Q: The target is the hepatocyte cell adhesion molecule-like protein of Labeo rohita.

Target sequence: MMFISGLMLLLQTAACLDRFCRLNQSYPCYAALGHKLNVLIVLNTSEYDMKIQKRINYNKETDPVCRAKNDTIKRKECDLYSNRPEVTVINGTLIINRVIRADSGNYTVFLYHSDGTDTSADLEDLEVNVEGTETLIRLITISCSPKISL

Starting minibinder: DEKMRLSEEILSLVVRTRDMMRQKGVSPSEVEAFKERGKKTLAAAFKGKMSIEELKEAVKELKEKLEEVENN

Here is the predicted structure of the unmutated complex.
């Protein structure tokens, strides 16, 4: 039986540190500090418009926002991710390639989309909890079991 | 432009009212009912189905609701 090197084990745990969340899931979206967070906003790739607002003061005028349309962040309307080029939208998924502690918080996401004659508006909550890598490794050990049986 | 500004104001008021309802301890079922009504209004507004007069009335009604919740 071959021992998996410390580097290979770290690579497997690093793969588990990239997190995937759904917009309307019933539990917090845990993210590892300095790692990728993917948040699925909409499955259908039809035309859509999205507004994300972080709820800090429950004062709409001061809480930061970001707008995205058709997989493109509107950078002039995105003070939530100011100077954050690592934040993108691809295939209806918000991607923070490297989360920071300031990404933690409660968000309201407004989604408006149209696929021809049918339109819908969704207003959902998102809770993001950024944890240190050591803390998250302990938290996800059960949910991210190693694939290698040695 | 004016329709879009009013639609954005409606969105702001729906979110603020929902947040105040939660802060005041309004039951989760009442909060969800308010949210679902707000989503219907938002869909109509952003689709362009509401006149400027209808949008202004929705803003007025939401401001009154927010004040009611704040004073509860």
């Amino acid at each position: 039986m071959m021992f998996i090197s410390g580097l290979m084990l770290l690579l497997q745990t690093a793969a588990c540190l990239d997190r995937f969340c759904r917009l309307n899931q019933s539990y917090p979206c845990y993210a590892a500090l300095g790692h990728k967070l993917n948040v699925l906003i909409v499955l259908n790739t039809s035309e859509y418009d999205m507004k994300i607002q972080k709820r800090i003061n429950y004062n709409k005028e001061t809480d930061p926002v970001c707008r995205a349309k058709n997989d493109t962040i509107k950078r002039k309307e995105c003070d939530l991710y100011s100077n954050r080029p690592e934040v993108t939208v691809i295939n209806g998924t918000l991607i923070i390639n490297r989360v920071i502690r300031a990404d933690s918080g409660n968000y309201t996401v407004f989604l408006y989309h149209s696929d021809g004659t049918d339109t819908s508006a969704d207003l959902e909550d998102l809770e993001v909890n950024v944890e240190g890598t050591e803390t998250l490794i302990r938290l996800i050990t059960i949910s991210c079991s190693p694939k290698i049986s040695l | 432009d004016e329709k879009m500004r009013l639609s954005e104001e409606i969105l702001s008021l729906v979110v603020r009212t929902r947040d105040m309802m939660r802060q005041k301890g309004v039951s989760p079922s009442e909060v969800e009912a308010f949210k679902e009504r707000g989503k219907k209004t938002l869909a109509a507004a952003f689709k362009g189905k509401m006149s400027i007069e209808e949008l202004k009335e929705a803003v007025k009604e939401l401001k009154e609701k927010l004040e009611e919740v704040e004073n509860n």

A: All structures and binding effects here are predicted by computation, not measured.

Q: What do R16L and D19G do in the first trial?

A: The predicted effect is strongly negative. In the binder's first helix, Arg16 only grazes the target, but Asp19 forms a salt bridge with target Arg55 and rests against Tyr58. Glycine can do neither and tends to destabilize helices, which may explain why no reliable complex emerges.

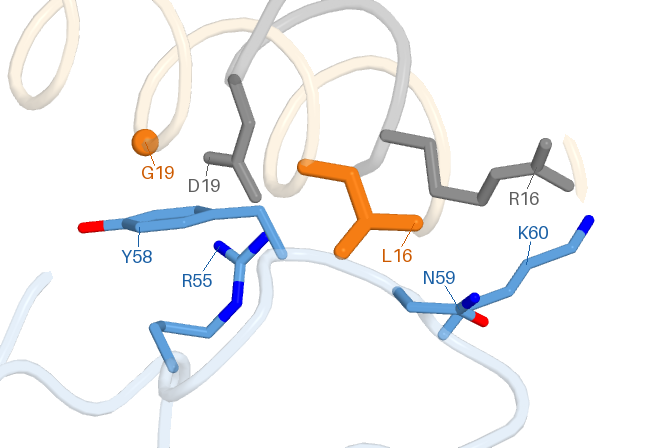
R16L and D19G near target Arg55, Tyr58 and Lys60, with old side chains gray, new ones orange and target residues blue. Here and below, any dashes link polar atoms that lie close in one sampled model; the text goes by what most predictions agree on, which may be fewer bonds.

Q: What about K39D and K47Y, in the second helix?

A: They give a large predicted loss, with no dependable placement. Binder Lys39 pairs with target Asp122, while Lys47 lies against target Thr119. Aspartate at 39 would turn attraction into repulsion, though the tyrosine may also contribute.

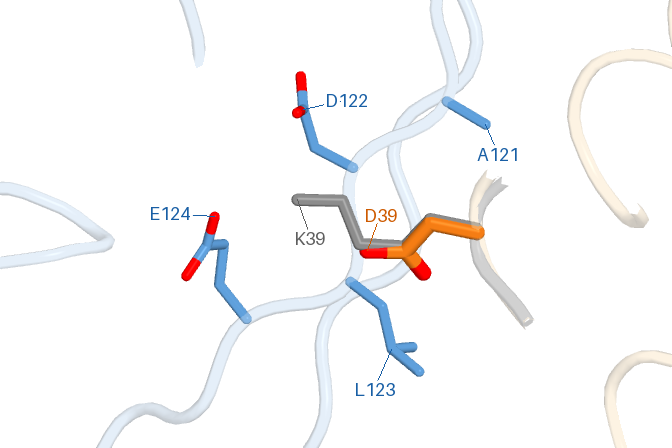
K39D, overlaid on the earlier pose, near target Asp122, Leu123 and Glu124.

Q: How do E8D and A58V fare?

A: Predicted binding is greatly improved, and this becomes the parent sequence. Binder Glu8 bridges target Lys51 and Arg67. The shorter Asp8 keeps Lys51, gives up Arg67, and adds a backbone hydrogen bond with Gln53 and packing on Val65. Nearby, binder Ser12 gains hydrogen bonds to target Gln53 and Asp63, although some contacts farther along the helix go. Position 58, in the third helix, has no lasting target contact, so a closer fit around Asp8 is the likelier cause.

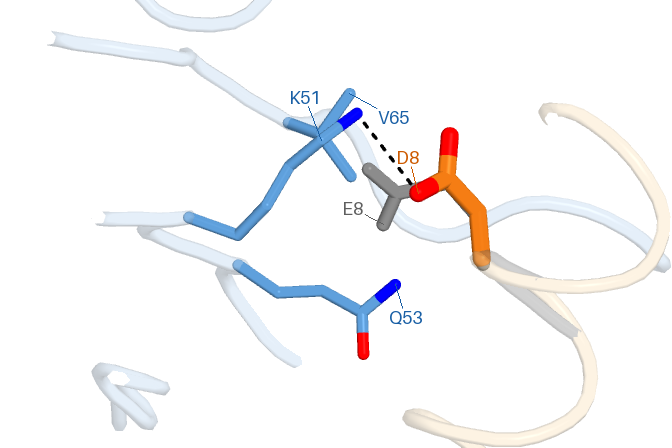
E8D beside target Lys51, Gln53 and Val65, with the old binder overlaid on the new pose.

Q: What follows from L11A with R18N?

A: A large predicted loss follows, and the binder's position becomes uncertain. Its Leu11 sits against target Gln53 and Phe110, and its Arg18 pairs with target Asp125. Alanine offers less hydrophobic surface and asparagine has no charge, so either could be responsible.

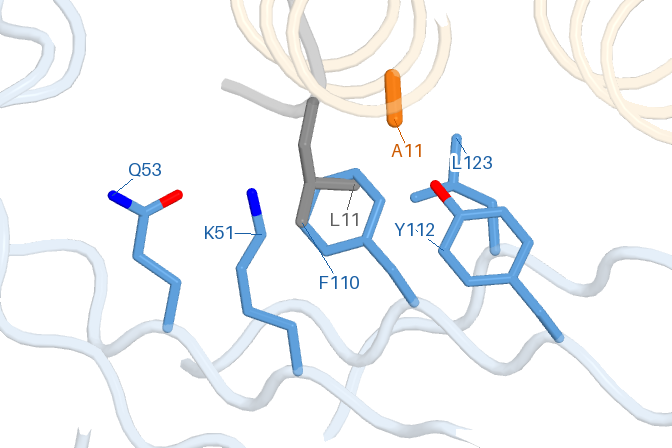
L11A near target Gln53, Phe110 and Tyr112.

Q: And A43V with F46Q?

A: Predicted binding is reduced. Binder Val43 packs against target Phe110 and Tyr112, more than alanine manages. However, binder Phe46 covers target Lys51, Phe110 and Tyr112, and glutamine keeps only Tyr112 while hydrogen-bonding to Asp49. The new contacts apparently do not make up for the ring.

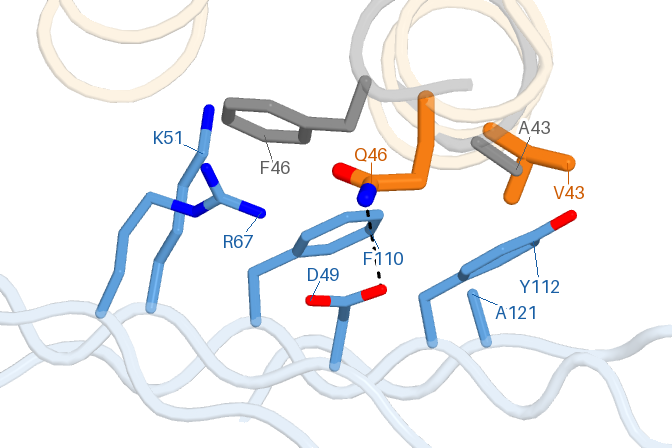
F46Q and A43V near target Asp49, Phe110 and Tyr112.

Q: What happens with R22I, L42A and F46V?

A: The predicted effect is strongly negative. Binder position 22 loses its salt bridge to target Asp125, and the smaller Ala42 and Val46 both lose target Phe110. The binder shifts, and its Asp8 leaves target Gln53 and Val65. Thinning the hydrophobic patch plausibly unseats it.

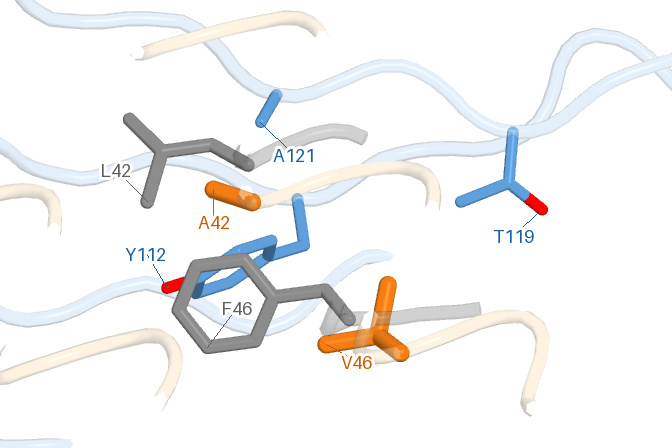
F46V and L42A near target Tyr112, Thr119 and Ala121, with the old binder overlaid on the new pose.

Q: How does the trial of R5E, D8N and E57K turn out?

A: It brings a large predicted loss. Binder positions 5 and 57 have no stable target contact before or after. Neutral Asn8 has only a hydrogen bond to target Lys51 in place of the salt bridge, and binder Ser12 loses its bonds to target Gln53 and Asp63. This suggests that the charge at 8 helps anchor its surroundings.

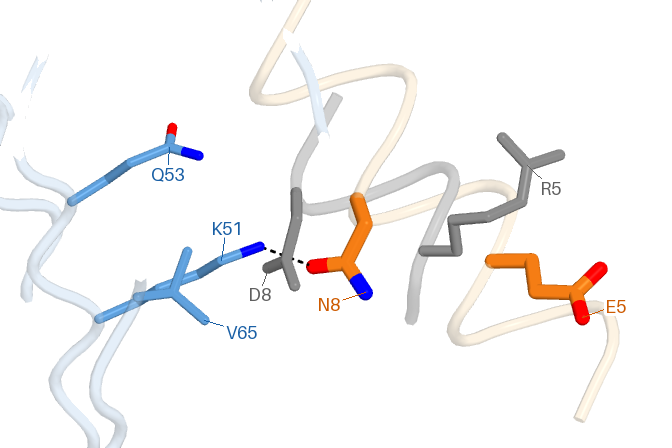
D8N and R5E, with target Lys51, Gln53 and Val65.

Q: Suppose D8N comes with K49L and E67K instead?

A: Predicted binding is sharply reduced, with no clear binding arrangement. Binder Lys49, in a loop, and Glu67, in the third helix, hold no regular target contact, so suspicion again falls on losing the charge facing target Lys51.

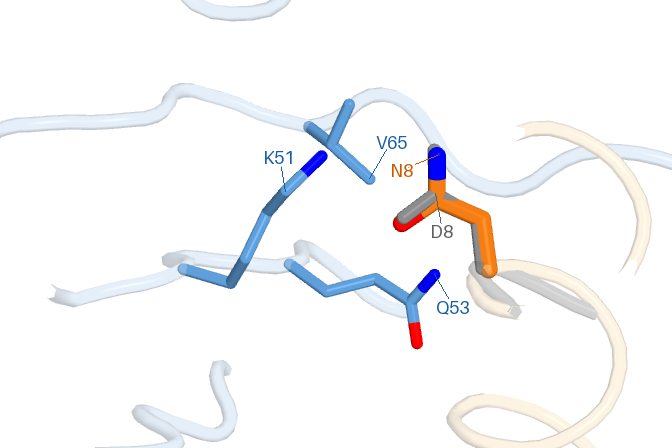
D8N, overlaid on the earlier pose, beside target Lys51, Gln53 and Val65.

Q: What do R16F and R18H do?

A: Their predicted effect is strongly negative, and no convincing complex forms. In this parent sequence, Arg16 bridges target Asp63 and hydrogen-bonds to the backbone of Asn57 and Tyr58, despite the like charge of nearby Arg55. Phenylalanine cannot supply those bonds, and a short, mostly neutral histidine probably cannot replace binder Arg18 opposite target Asp125.

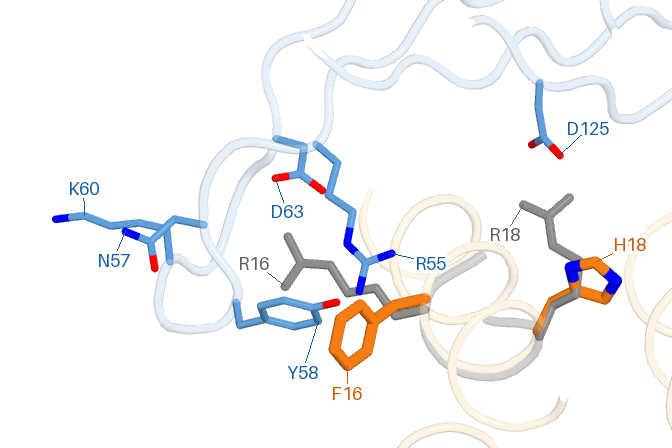
R16F and R18H, overlaid on the earlier pose, near target Arg55, Asp63 and Asp125.

Q: What comes of E9Q, L11A and R37E?

A: Predicted binding is improved, making this the parent sequence. Binder Ala11 keeps target Phe110 but releases Gln53, Gln9 just brushes target Glu61, and position 37 remains out of steady contact. Binder Asp8 and Met4 gain target Arg67, and Val15 gains Phe110, while Lys35 and Lys39 lose hydrogen bonds to the target backbone.

Alanine may let the helix settle differently, and Gln9 may ease repulsion from target Glu61, but neither is tried alone. Since L11A is tolerated here, R18N looks the likelier cause of their earlier joint loss.

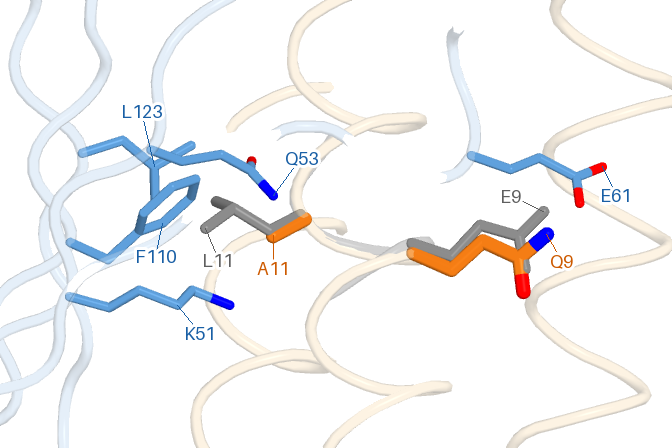
L11A and E9Q near target Gln53, Glu61 and Phe110.

Q: What about F46Y with K47Q?

A: The result is a large predicted loss. Binder Phe46 now lies against target Asp49, Tyr112 and Thr119. Tyrosine keeps Tyr112 and hydrogen-bonds to Lys51. At binder position 47, glutamine trades lysine's salt bridge with target Asp118 for a hydrogen bond to the His113 backbone. The binder moves and its Asp8 loses target Gln53 and Val65, so these new bonds seem to come at the cost of the wider fit.

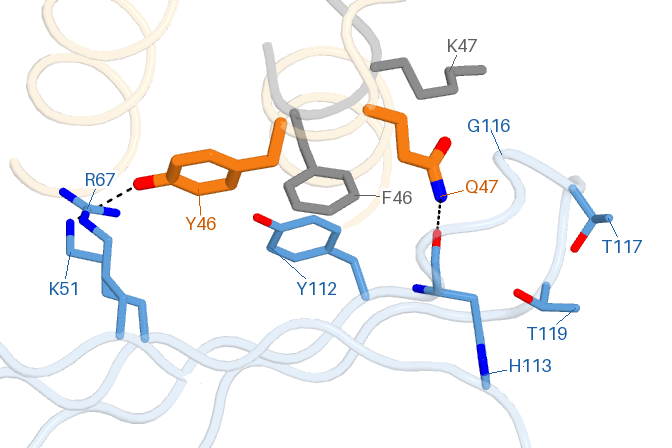
F46Y and K47Q near target Lys51, Tyr112 and His113.

Q: And D19R with K35L?

A: Predicted binding is greatly reduced, leaving the placement unresolved. Binder Lys35 hardly reaches target Leu123, whereas Asp19 pairs with target Arg55. Setting arginine against arginine is the more probable problem.

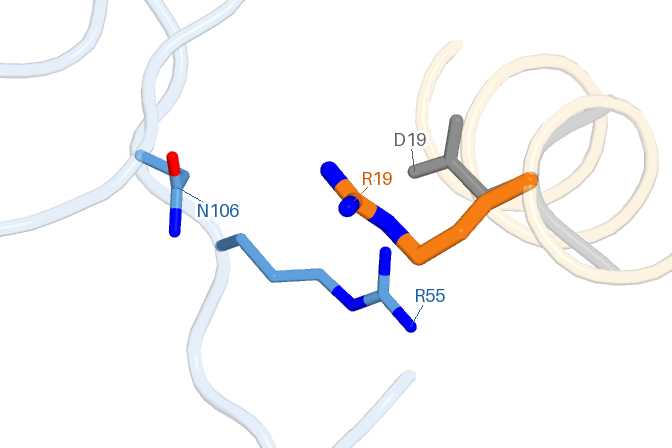
D19R, overlaid on the earlier pose, near target Arg55 and Asn106.

Q: How do D8W, A11Q and D19E fare?

A: There is a large predicted loss and no trustworthy complex. Bulky, neutral tryptophan cannot replace binder Asp8's salt bridges to target Lys51 and Arg67. Gln11 would put a polar group by target Phe110, and Glu19 lengthens the acid facing target Arg55. Any of these could contribute.

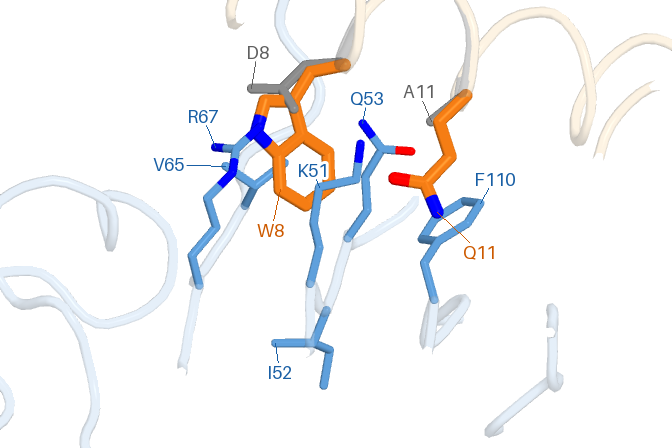
D8W and A11Q, overlaid on the earlier pose, near target Lys51, Arg67 and Phe110.

Q: What is the effect of V15I and T41I?

A: The predicted effect is strongly negative, with no settled arrangement. Binder Val15 nestles against target Thr108 and Phe110, while Thr41 has no persistent target contact. Isoleucine may crowd position 15, but the contacts alone do not explain so large a loss.

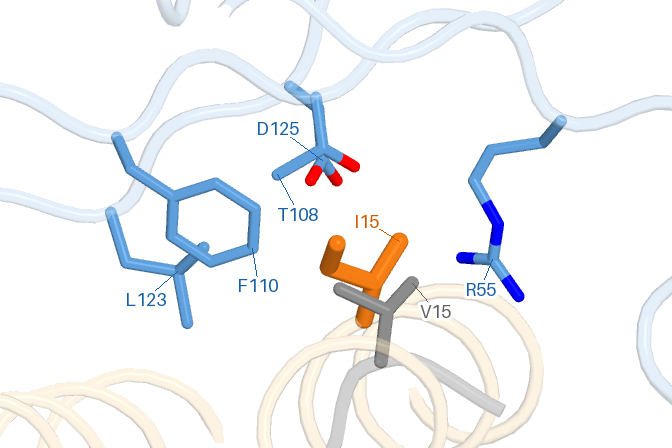
V15I near target Thr108, Phe110 and Leu123.

Q: What about D8N, D19E and L66I?

A: Predicted binding is greatly reduced, and the binder finds no definite position. Asn8 removes the charge facing target Lys51 and Arg67, consistent with the earlier D8N trials. Glu19 changes the reach toward target Arg55, and Ile66 reshapes a side chain resting on target Lys60, so the blame cannot be divided.

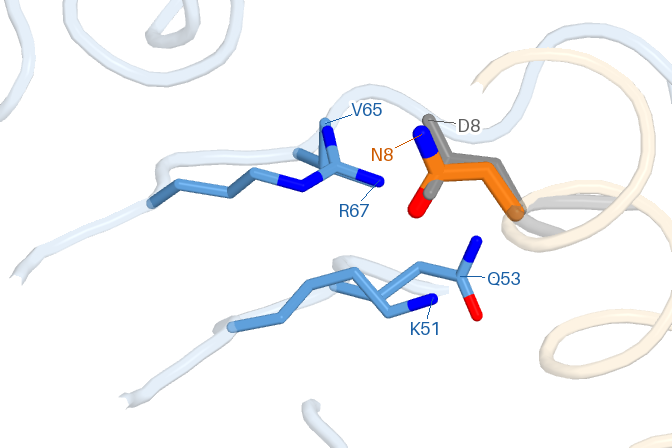
D8N, overlaid on the earlier pose, near target Lys51, Gln53 and Arg67.

Q: How do S7L, S12K and F46Q turn out?

A: They produce a large predicted loss, without a credible complex. Binder Ser7 only skims target Lys51, but Ser12 hydrogen-bonds to target Gln53, Lys60 and Asp63, where a long lysine may not fit. F46Q also removes the ring beside target Tyr112.

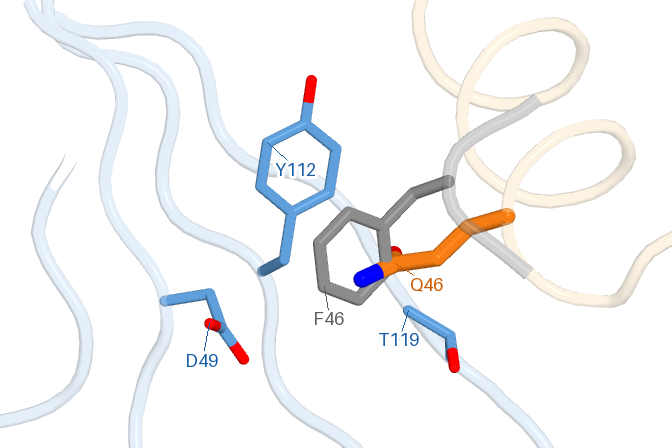
F46Q, overlaid on the earlier pose, near target Asp49, Tyr112 and Thr119.

Q: And R16K with E70D?

A: The predicted effect is negative. Binder Lys16 keeps the salt bridge to target Asp63, but lacks arginine's hydrogen bond to the Ile56 backbone and its packing on Arg55 and Lys60. Binder Asp70 loses glutamate's salt bridge with target Lys60. Both substitutions preserve charge, so shape and reach appear to matter too.

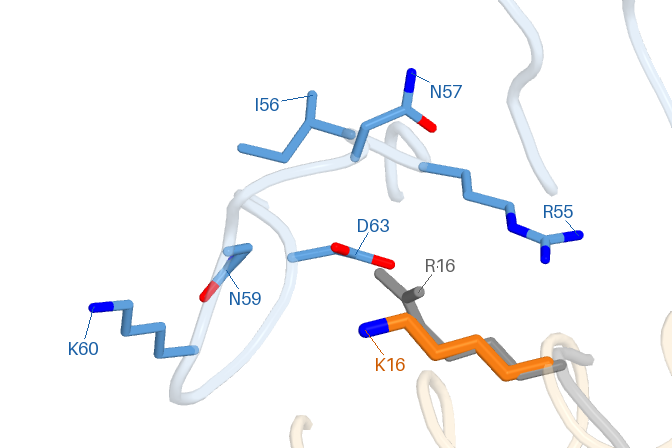
R16K near target Arg55, Ile56, Lys60 and Asp63.

Q: Which design is best overall?

A: The one carrying E8D, E9Q, L11A, R37E and A58V, with a large predicted gain over the start and a confidently modelled interface.

Final sequence: DEKMRLSDQIASLVVRTRDMMRQKGVSPSEVEAFKEEGKKTLAAAFKGKMSIEELKEVVKELKEKLEEVENN

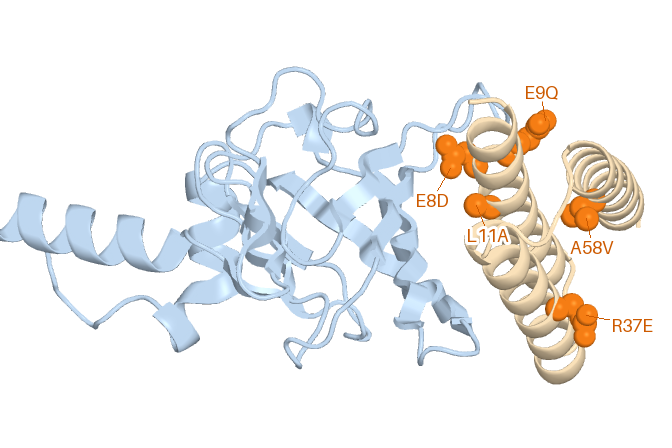
The final complex, with the target pale blue, the binder pale orange and side chains that differ from the start as orange spheres.

Q: What does this target want from a binder?

A: The predictions favor a hydrophobic center ringed by matched charges, though every trial combines substitutions, so individual roles are inferred. Binder Ala11, Val15 and Leu42 cover target Phe110, and Phe46 lies against target Tyr112.

Around them, the first helix does best with Asp8 facing target Lys51 and Arg67, a small polar Ser12 and a long Arg16 at Asp63, Arg18 at Asp125, and Asp19 at Arg55. Binder Lys39 and Lys47 meet target Asp122 and Asp118, while binder Lys63 and Glu70 pair with target Glu61 and Lys60.

The predictions argue against neutralizing or reversing these charges, adding bulk at binder positions 8, 12 or 15, and replacing Phe46 with something smaller or more polar. Even swaps that preserve charge deserve caution.